# Tuning a minibinder against a flavodoxin-like protein

The starting design is a 67-residue minibinder with four helices. Its target is a flavodoxin-like domain-containing protein from Actinomycetes.

Starting design: MSIKEELREIFKKHDGDLEDIEEELKEEKDEKGFITKKIKEAIEEVAQFISEGFLEDLKKLLEKYNQ

Target: MRTLIVVESYFGNTTEVARTLAEHLEPARVVPVAEAPTEIPIDVDLLLVGAPTHDFSLPSANTRKQALDKGGHGQGPGVREWIASLTPRDLPVHTFDTSHAKRLSGSAARAAAKALKRRGFRPTRGPSFHVHGRSGPLEEGQLRRVQEWAAALVDGHRP

Folding the sequences together gives this model.
């Protein structure tokens, strides 16, 4: 099983989730969204798409600018724009996000799944992983949840 | 236009979709009161996760309904 993990991240938290997934989904490759292909290579068997939750949804140009102004790092368009330019392909796709754990959180994973579905994919919305504050870190126990999800993905996609 | 519909327009203005949090906005007896409470909680507790323009629009909506 060859996994491609496309990730948007400004403070490292969503990237940390992606790297942890890749460690448990060998062979897997983590690609920043700015460098992601718009035609998913035929040798990819599983696509994972991750983004931080901004304004209850996927990052926008405005929220990305604010993240950079607040000390974040990142370039170019994000997951929202990348999905809009994808060529559809029949493969398993799961989304995930980072978000706060408080009452009104929203979900970039939900928004990404909706966008992927409109683009012709059949995605499954994956988990939200919780962060402290704007810049993180990930809350205690969240990397264990990432490892558990990776194991579930392996089980669900066994040859 | 109801407060929920006005909130939906704010989400659209900021490239969002109210459906992404709609489960968190379920009301029991008073949609206006419940949604007003949720907006206040967002402003007080999670402002750092909300863009400045979105936060300003939420505050204006809250002021409209707190007369």
């Amino acid at each position: 099983m060859r996994t491609l993990i496309v990730v948007e991240s400004y403070f490292g938290n969503t990237t940390e989730v992606a790297r942890t997934l890749a460690e448990h989904l060998e062979p897997a490759r983590v690609v920043p969204v700015a460098e992601a292909p718009t035609e998913i290579p035929i040798d990819v068997d599983l696509l994972l798409v991750g983004a931080p939750t901004h304004d209850f949804s996927l990052p926008s140009a405005n929220t990305r600018k604010q993240a950079l102004d607040k000390g974040g790092h990142g370039q170019g368009p994000g997951v929202r724009e990348w999905i809009a330019s994808l060529t559809p392909r029949d493969l398993p796709v799961h989304t995930f996000d980072t978000s706060h754990a408080k009452r009104l959180s929203g979900s970039a994973a939900r928004a990404a799944a909706k966008a992927l579905k409109r683009r012709g994919f059949r995605p499954t919305r994956g988990p939200s992983f919780h962060v402290h504050g704007r810049s993180g870190p990930l809350e205690e126990g969240q990397l264990r949840r990432v490892q558990e999800w990776a194991a579930a993905l392996v089980d669900g996609h066994r040859p | 236009m109801s407060i929920k519909e006005e909130l939906r327009e704010i989400f659209k203005k900021h490239d969002g979709d109210l459906e992404d949090i709609e489960e968190e906005l379920k009301e029991e007896k008073d949609e206006k009161g419940f949604i007003t409470k949720k907006i206040k909680e967002a402003i007080e507790e999670v402002a750092q996760f909300i863009s400045e323009g979105f936060l300003e629009d939420l505050k204006k909506l809250l002021e409209k309904y707190n007369q």

The binder's acidic D17, E19 and D20 face the target's basic R110 and K114. Binder F11, I21, I50 and F54 gather around target F56, while binder E45, V46, Q48 and F49 cover target H100, K102, G133 and R134. All structures and effects on binding described here are computed, not measured.

## Step 1: E45Y

Binder E45, in helix 3, rests against target K102. What does tyrosine do here?

Result: Predicted affinity is about the same, so the starting design remains the running best. Y45 touches target H100 as well as K102, but the added contact appears to bring no net benefit.

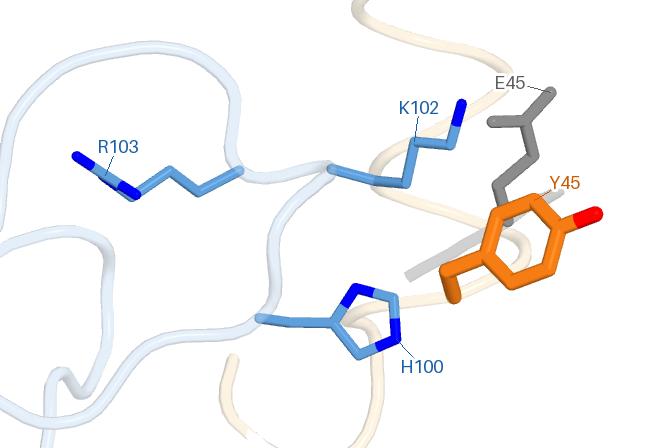
E45Y beside target H100, K102 and R103, with the old side chain gray, the new one orange and target residues blue. The close-ups each come from a single predicted structure, whose polar contacts are dashed; only those that persist from model to model count as bonds in the text.

## Step 2: T36K and Y65F

Neither binder T36 (helix 3) nor Y65 (helix 4) steadily contacts the target. Does mutating them matter?

Result: Predicted affinity increases, and both mutations are carried forward. Neither new residue makes a lasting target contact, though binder D17 now lies against target G106 and R110. The effect may be indirect and cannot be assigned to either mutation.

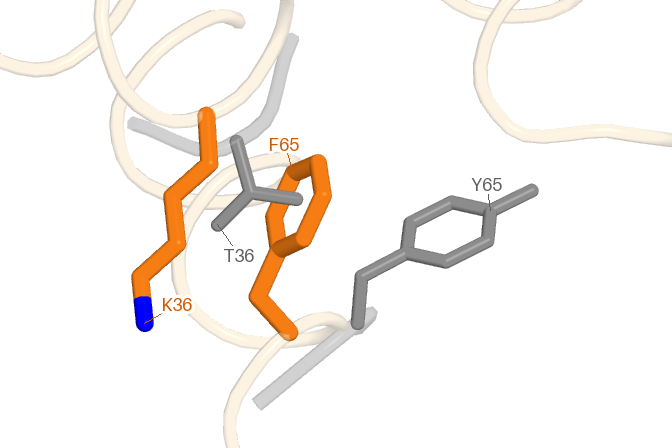
T36K and Y65F, with no target residue near enough to draw.

## Step 3: L18V and F49L

Binder L18, in helix 2, grazes target S105. The binder's loop residue F49 nestles against target H100, V131, G133 and R134, with a backbone hydrogen bond to D55. How do smaller side chains fare?

Result: The pair underperforms in silico and is dropped. The binder shifts, V18 has no stable contact, and L49 keeps the backbone bond but moves to target H54, T63, Q66 and A67. Leucine may fill the ring's site poorly.

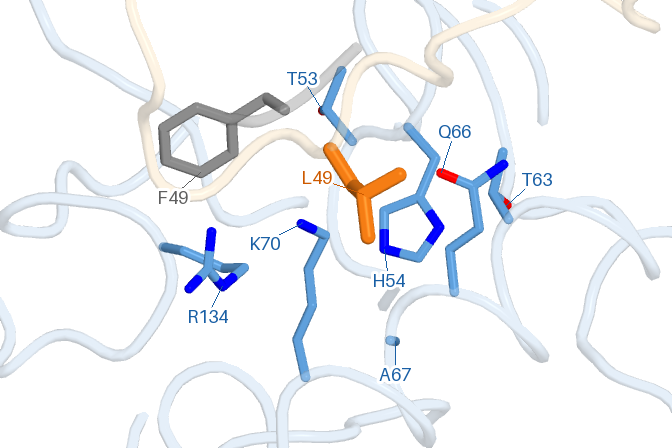
F49L with target T53, H54, T63, Q66, A67, K70 and R134.

## Step 4: F11W and E19L

Binder F11 (helix 1) touches target F56, and binder E19 (helix 2) forms salt bridges with target R110 and K114. What follows from a larger ring and one less charge?

Result: Predicted affinity is lower, and the running best stands. W11 adds contact with target L104 and a hydrogen bond to the S105 backbone. L19 touches target R110 without either salt bridge, and binder F49 leaves target H100, V131 and G133. These losses plausibly outweigh the gains.

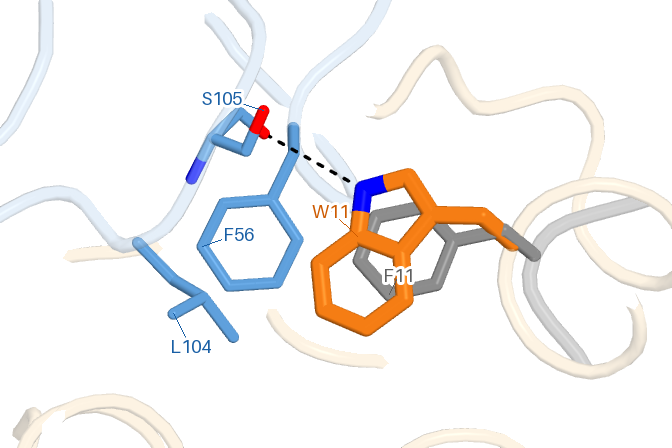
F11W with target F56, L104 and S105.

## Step 5: I21S and F49M

Binder I21, in helix 2, touches target S105 and hydrogen-bonds to it through its backbone. Binder F49 occupies the site around target H100. Can serine and methionine stand in?

Result: Predicted affinity decreases sharply, and neither is kept. The binder cannot be placed reliably, so no contacts explain the drop, though losing two bulky hydrophobic anchors is a possible cause.

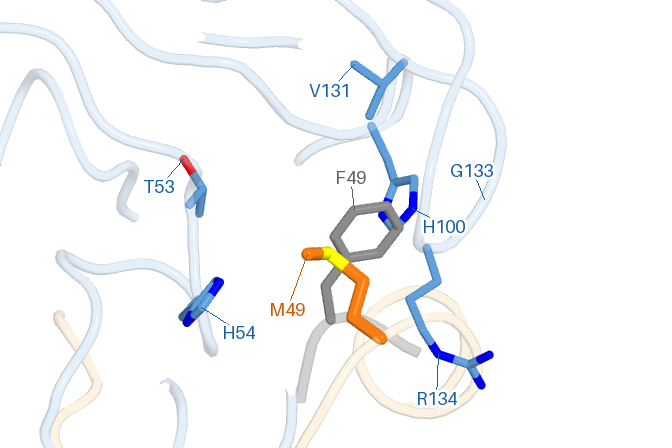
F49M with target T53, H54, H100, V131, G133 and R134.

## Step 6: I21Q and F49N

What if the same binder residues, beside target S105 and H100 respectively, both become polar amides?

Result: The change is predicted to diminish binding and is set aside. Q21 touches target S105 and hydrogen-bonds to its backbone, but N49 retains only the backbone bond to target D55. The lost aromatic packing probably contributes.

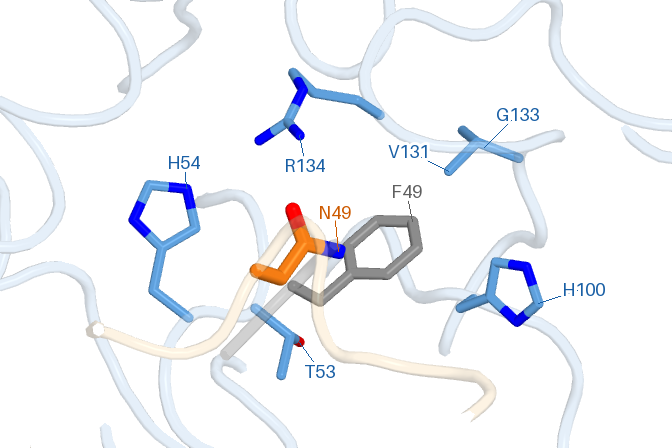
F49N with target T53, H54, H100, V131, G133 and R134.

## Step 7: I21H

How does histidine alone fare in place of binder I21, against target S105?

Result: It underperforms in silico, so isoleucine stays. H21 touches target L104 and S105 and hydrogen-bonds to the latter's backbone. Elsewhere, binder Q48 loses its hydrogen bond to target R134, and binder F49 loses target V131. The polar ring may disturb how the binder sits.

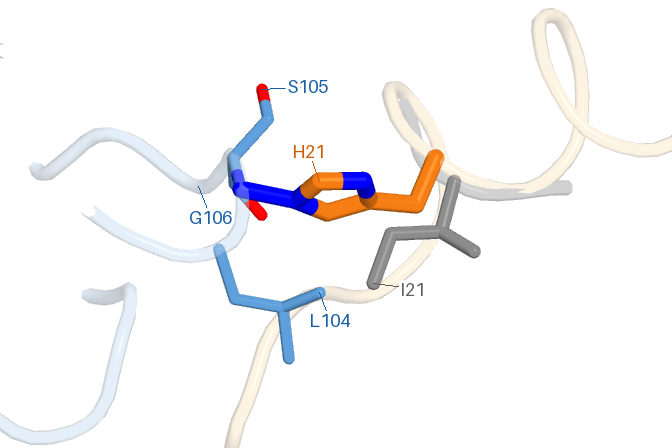
I21H with target L104, S105 and G106.

## Step 8: L25I and Q48D

Binder L25, in helix 2, has no lasting target contact. The binder's loop residue Q48 leans on target R134 and hydrogen-bonds to its backbone. What do isoleucine and aspartate change?

Result: Predicted affinity is higher, making this the running best. I25 stays off the interface, while D48 keeps glutamine's contacts and adds a salt bridge to target R134. That charge pair is the likeliest reason, although it is not tested alone.

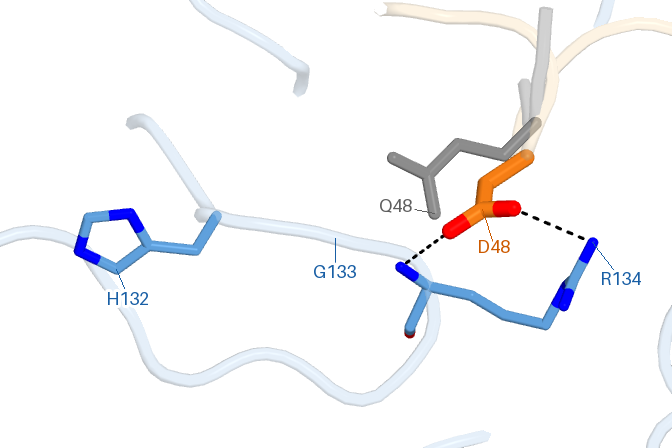
Q48D with target H132, G133 and R134.

## Step 9: E45I

Binder E45 now touches target K102 and forms a salt bridge with it, while its backbone hydrogen-bonds to target H100. What happens with isoleucine?

Result: The mutation is predicted to boost binding greatly and joins the running best. I45 lies against target K102, and binder E41 takes over the salt bridge. Binder D17 also gains one with target K114. Since tyrosine made little difference, a branched aliphatic shape may be what suits the lysine's hydrocarbon stem.

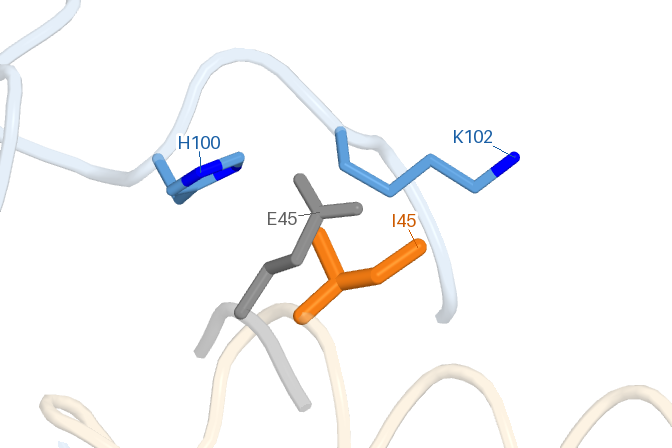
E45I with target H100 and K102.

## Step 10: F49H and I50N

In the binder's loop, F49 meets target H100, V131 and G133, and its neighbor I50 meets target F56. How does a more polar loop perform?

Result: Predicted affinity is far lower, and the pair is discarded. The binder repositions, with H49 against target H54, D55 and T63, and N50 against target Q66. Both leave their former partners, suggesting that hydrophobic side chains hold this loop in place.

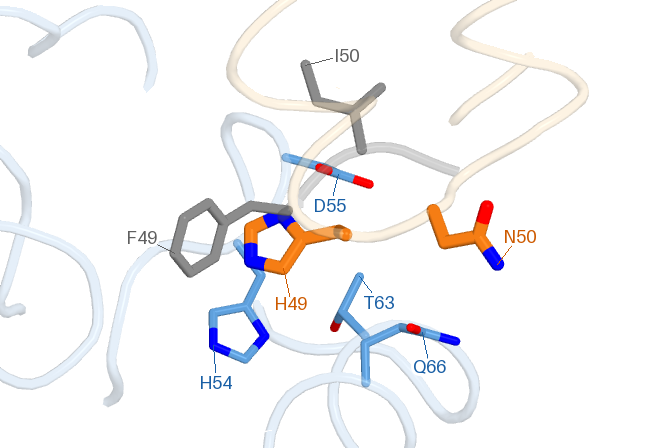
F49H and I50N with target H54, D55, T63 and Q66, the old binder overlaid on the new pose.

## Step 11: I21F and V46G

Binder I21 now touches target L104 and S105, and binder V46, in helix 3, touches target H100 and K102. What if one grows and the other loses its side chain?

Result: This variant underperforms by a wide margin in silico and is not kept. F21 contacts only target S105, G46 has no steady partner, and binder D17 loses both salt bridges. Glycine may leave a gap and loosen the helix, though the ring could share the blame.

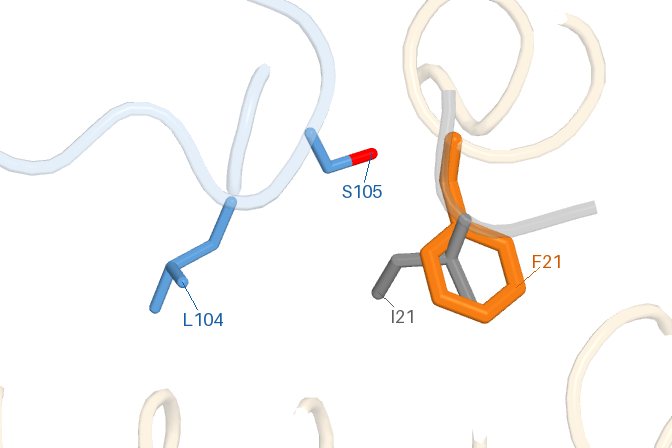
I21F with target L104 and S105.

## Step 12: D20E and I21F

Binder D20, in helix 2, hydrogen-bonds with target S105 and G106 and pairs with R110. Binder I21 sits on target L104 and S105. What comes of enlarging both?

Result: Predicted affinity decreases steeply, leaving the running best unchanged. E20 loses the bond to target S105 and switches its salt bridge to target R125. F21 touches target L104, and binder I45 comes off target K102. The larger residues may fit this loop poorly.

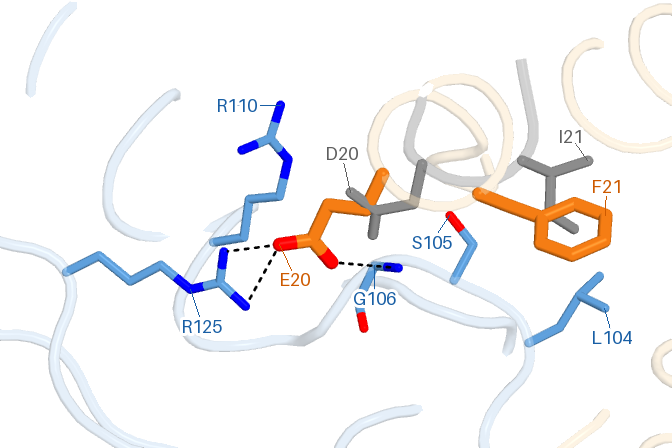
D20E and I21F with target L104, S105, G106, R110 and R125.

## Step 13: D15K and I21L

The binder's loop residue D15 only brushes target D55, S57 and R80, while binder I21 contacts target L104 and S105. How does a charge reversal combine with an isomer swap?

Result: Together they are predicted to diminish binding greatly, and both are dropped. No dependable binding arrangement emerges, so the cause is unclear. Lysine might repel target R80, or leucine's shape might fit less well.

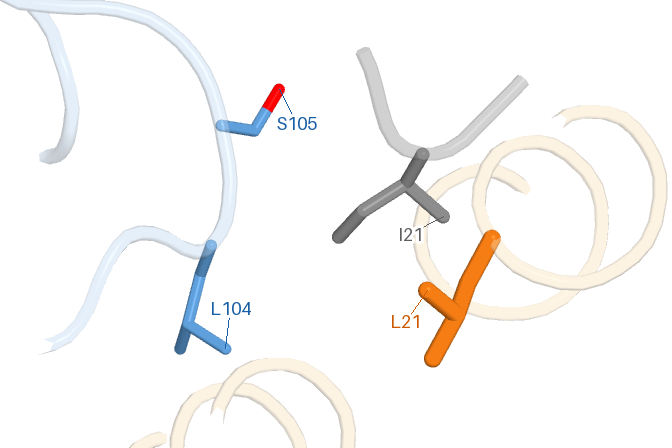
I21L with target L104 and S105, the variant overlaid on the earlier design's pose.

## Step 14: D17W

The binder's loop residue D17 touches target G106, bonds through its backbone to S105, and forms salt bridges with R110 and K114. What does tryptophan do?

Result: Predicted affinity is much lower, so aspartate stays. W17 keeps the backbone bond and reaches target A111, but both salt bridges vanish. This single mutation suggests that the basic patch favors a small acid over hydrophobic bulk.

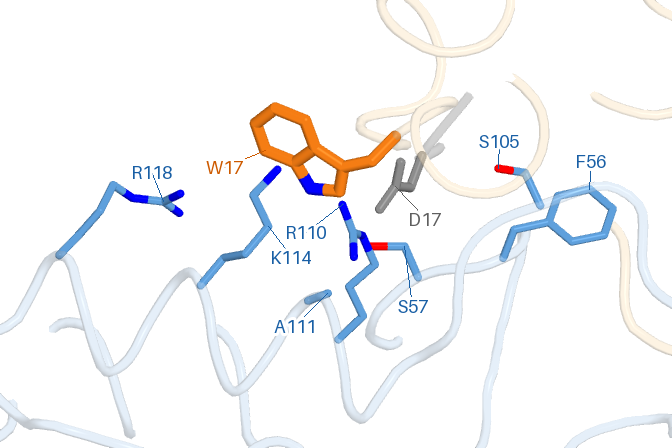
D17W with target F56, S57, S105, R110, A111, K114 and R118.

## Step 15: D17I and E19D

Binder D17 and E19 both pair with target R110 and K114. What if the first turns hydrophobic and the second gets shorter?

Result: The design underperforms heavily in silico and is set aside. Its placement is too uncertain to read contacts from. Removing one acid and shortening another plausibly weakens the charge pairing.

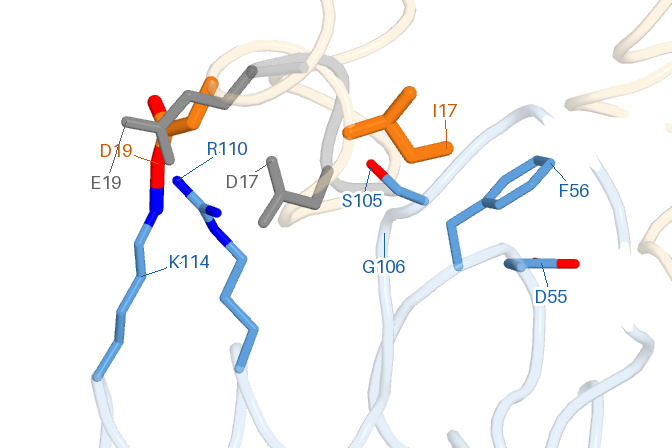
D17I and E19D with target D55, F56, S105, G106, R110 and K114.

## Step 16: E41W and A42F

In helix 3, binder E41 touches target L104 and forms a salt bridge with K102, while binder A42 skims target F56 and L104. How do two aromatics fare?

Result: A large decrease in predicted affinity rules the pair out. W41 keeps both neighbors but not the salt bridge, F42 meets target F56, and binder V46 loses target K102. Lost charge, crowding or both may be responsible.

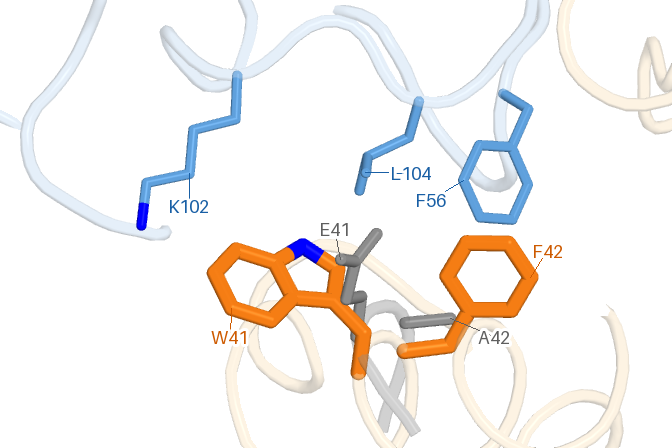
E41W and A42F with target F56, K102 and L104.

## Step 17: I21V and D48L

Binder I21 rests on target L104 and S105, and binder D48 holds target R134 through hydrogen bonds and a salt bridge. What do valine and leucine bring?

Result: Predicted affinity is far lower, and neither is adopted. V21 keeps isoleucine's partners, but L48 leaves target R134 for H100, and binder E41 loses target K102 and L104. The missing salt bridges probably matter, though valine may contribute.

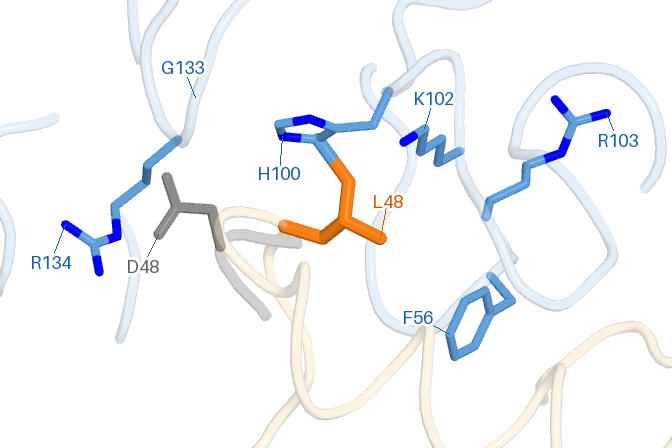
D48L with target F56, H100, K102, R103, G133 and R134.

## The final design

The overall best is the design from step 9, carrying L25I, T36K, E45I, Q48D and Y65F. It far outperforms the starting design in silico, and its interface is predicted with confidence.

Final design: MSIKEELREIFKKHDGDLEDIEEEIKEEKDEKGFIKKKIKEAIEIVADFISEGFLEDLKKLLEKFNQ

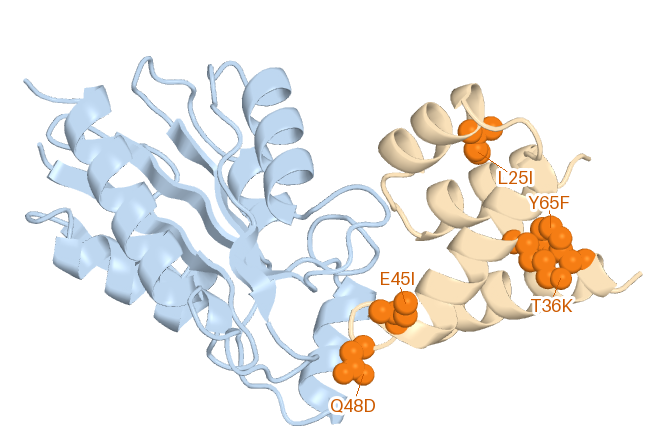
The final complex, with the target pale blue, the binder pale orange and side chains that differ from the start as orange spheres.

## What this target wants

The predictions favor acids opposite the target's basic residues: binder D17, E19 and D20 at target R110 and K114, binder E41 at target K102, and binder D48 at target R134.

Between these charges, they favor closely fitted hydrophobic side chains. Binder F49 sits against target H100, V131 and G133, and binder I21 against target L104 and S105. The branched binder residues I45 and V46 line target K102, while binder F11, I50 and F54 surround target F56.

The predictions argue against trading the acids at binder positions 17, 19, 41 and 48 for hydrophobic residues, making positions 49 and 50 polar, or adding aromatic bulk simply to gain contact. Every variant replacing binder I21 or F49 has lower predicted affinity. Most of those carry a second mutation, but isoleucine and phenylalanine remain the favored choices.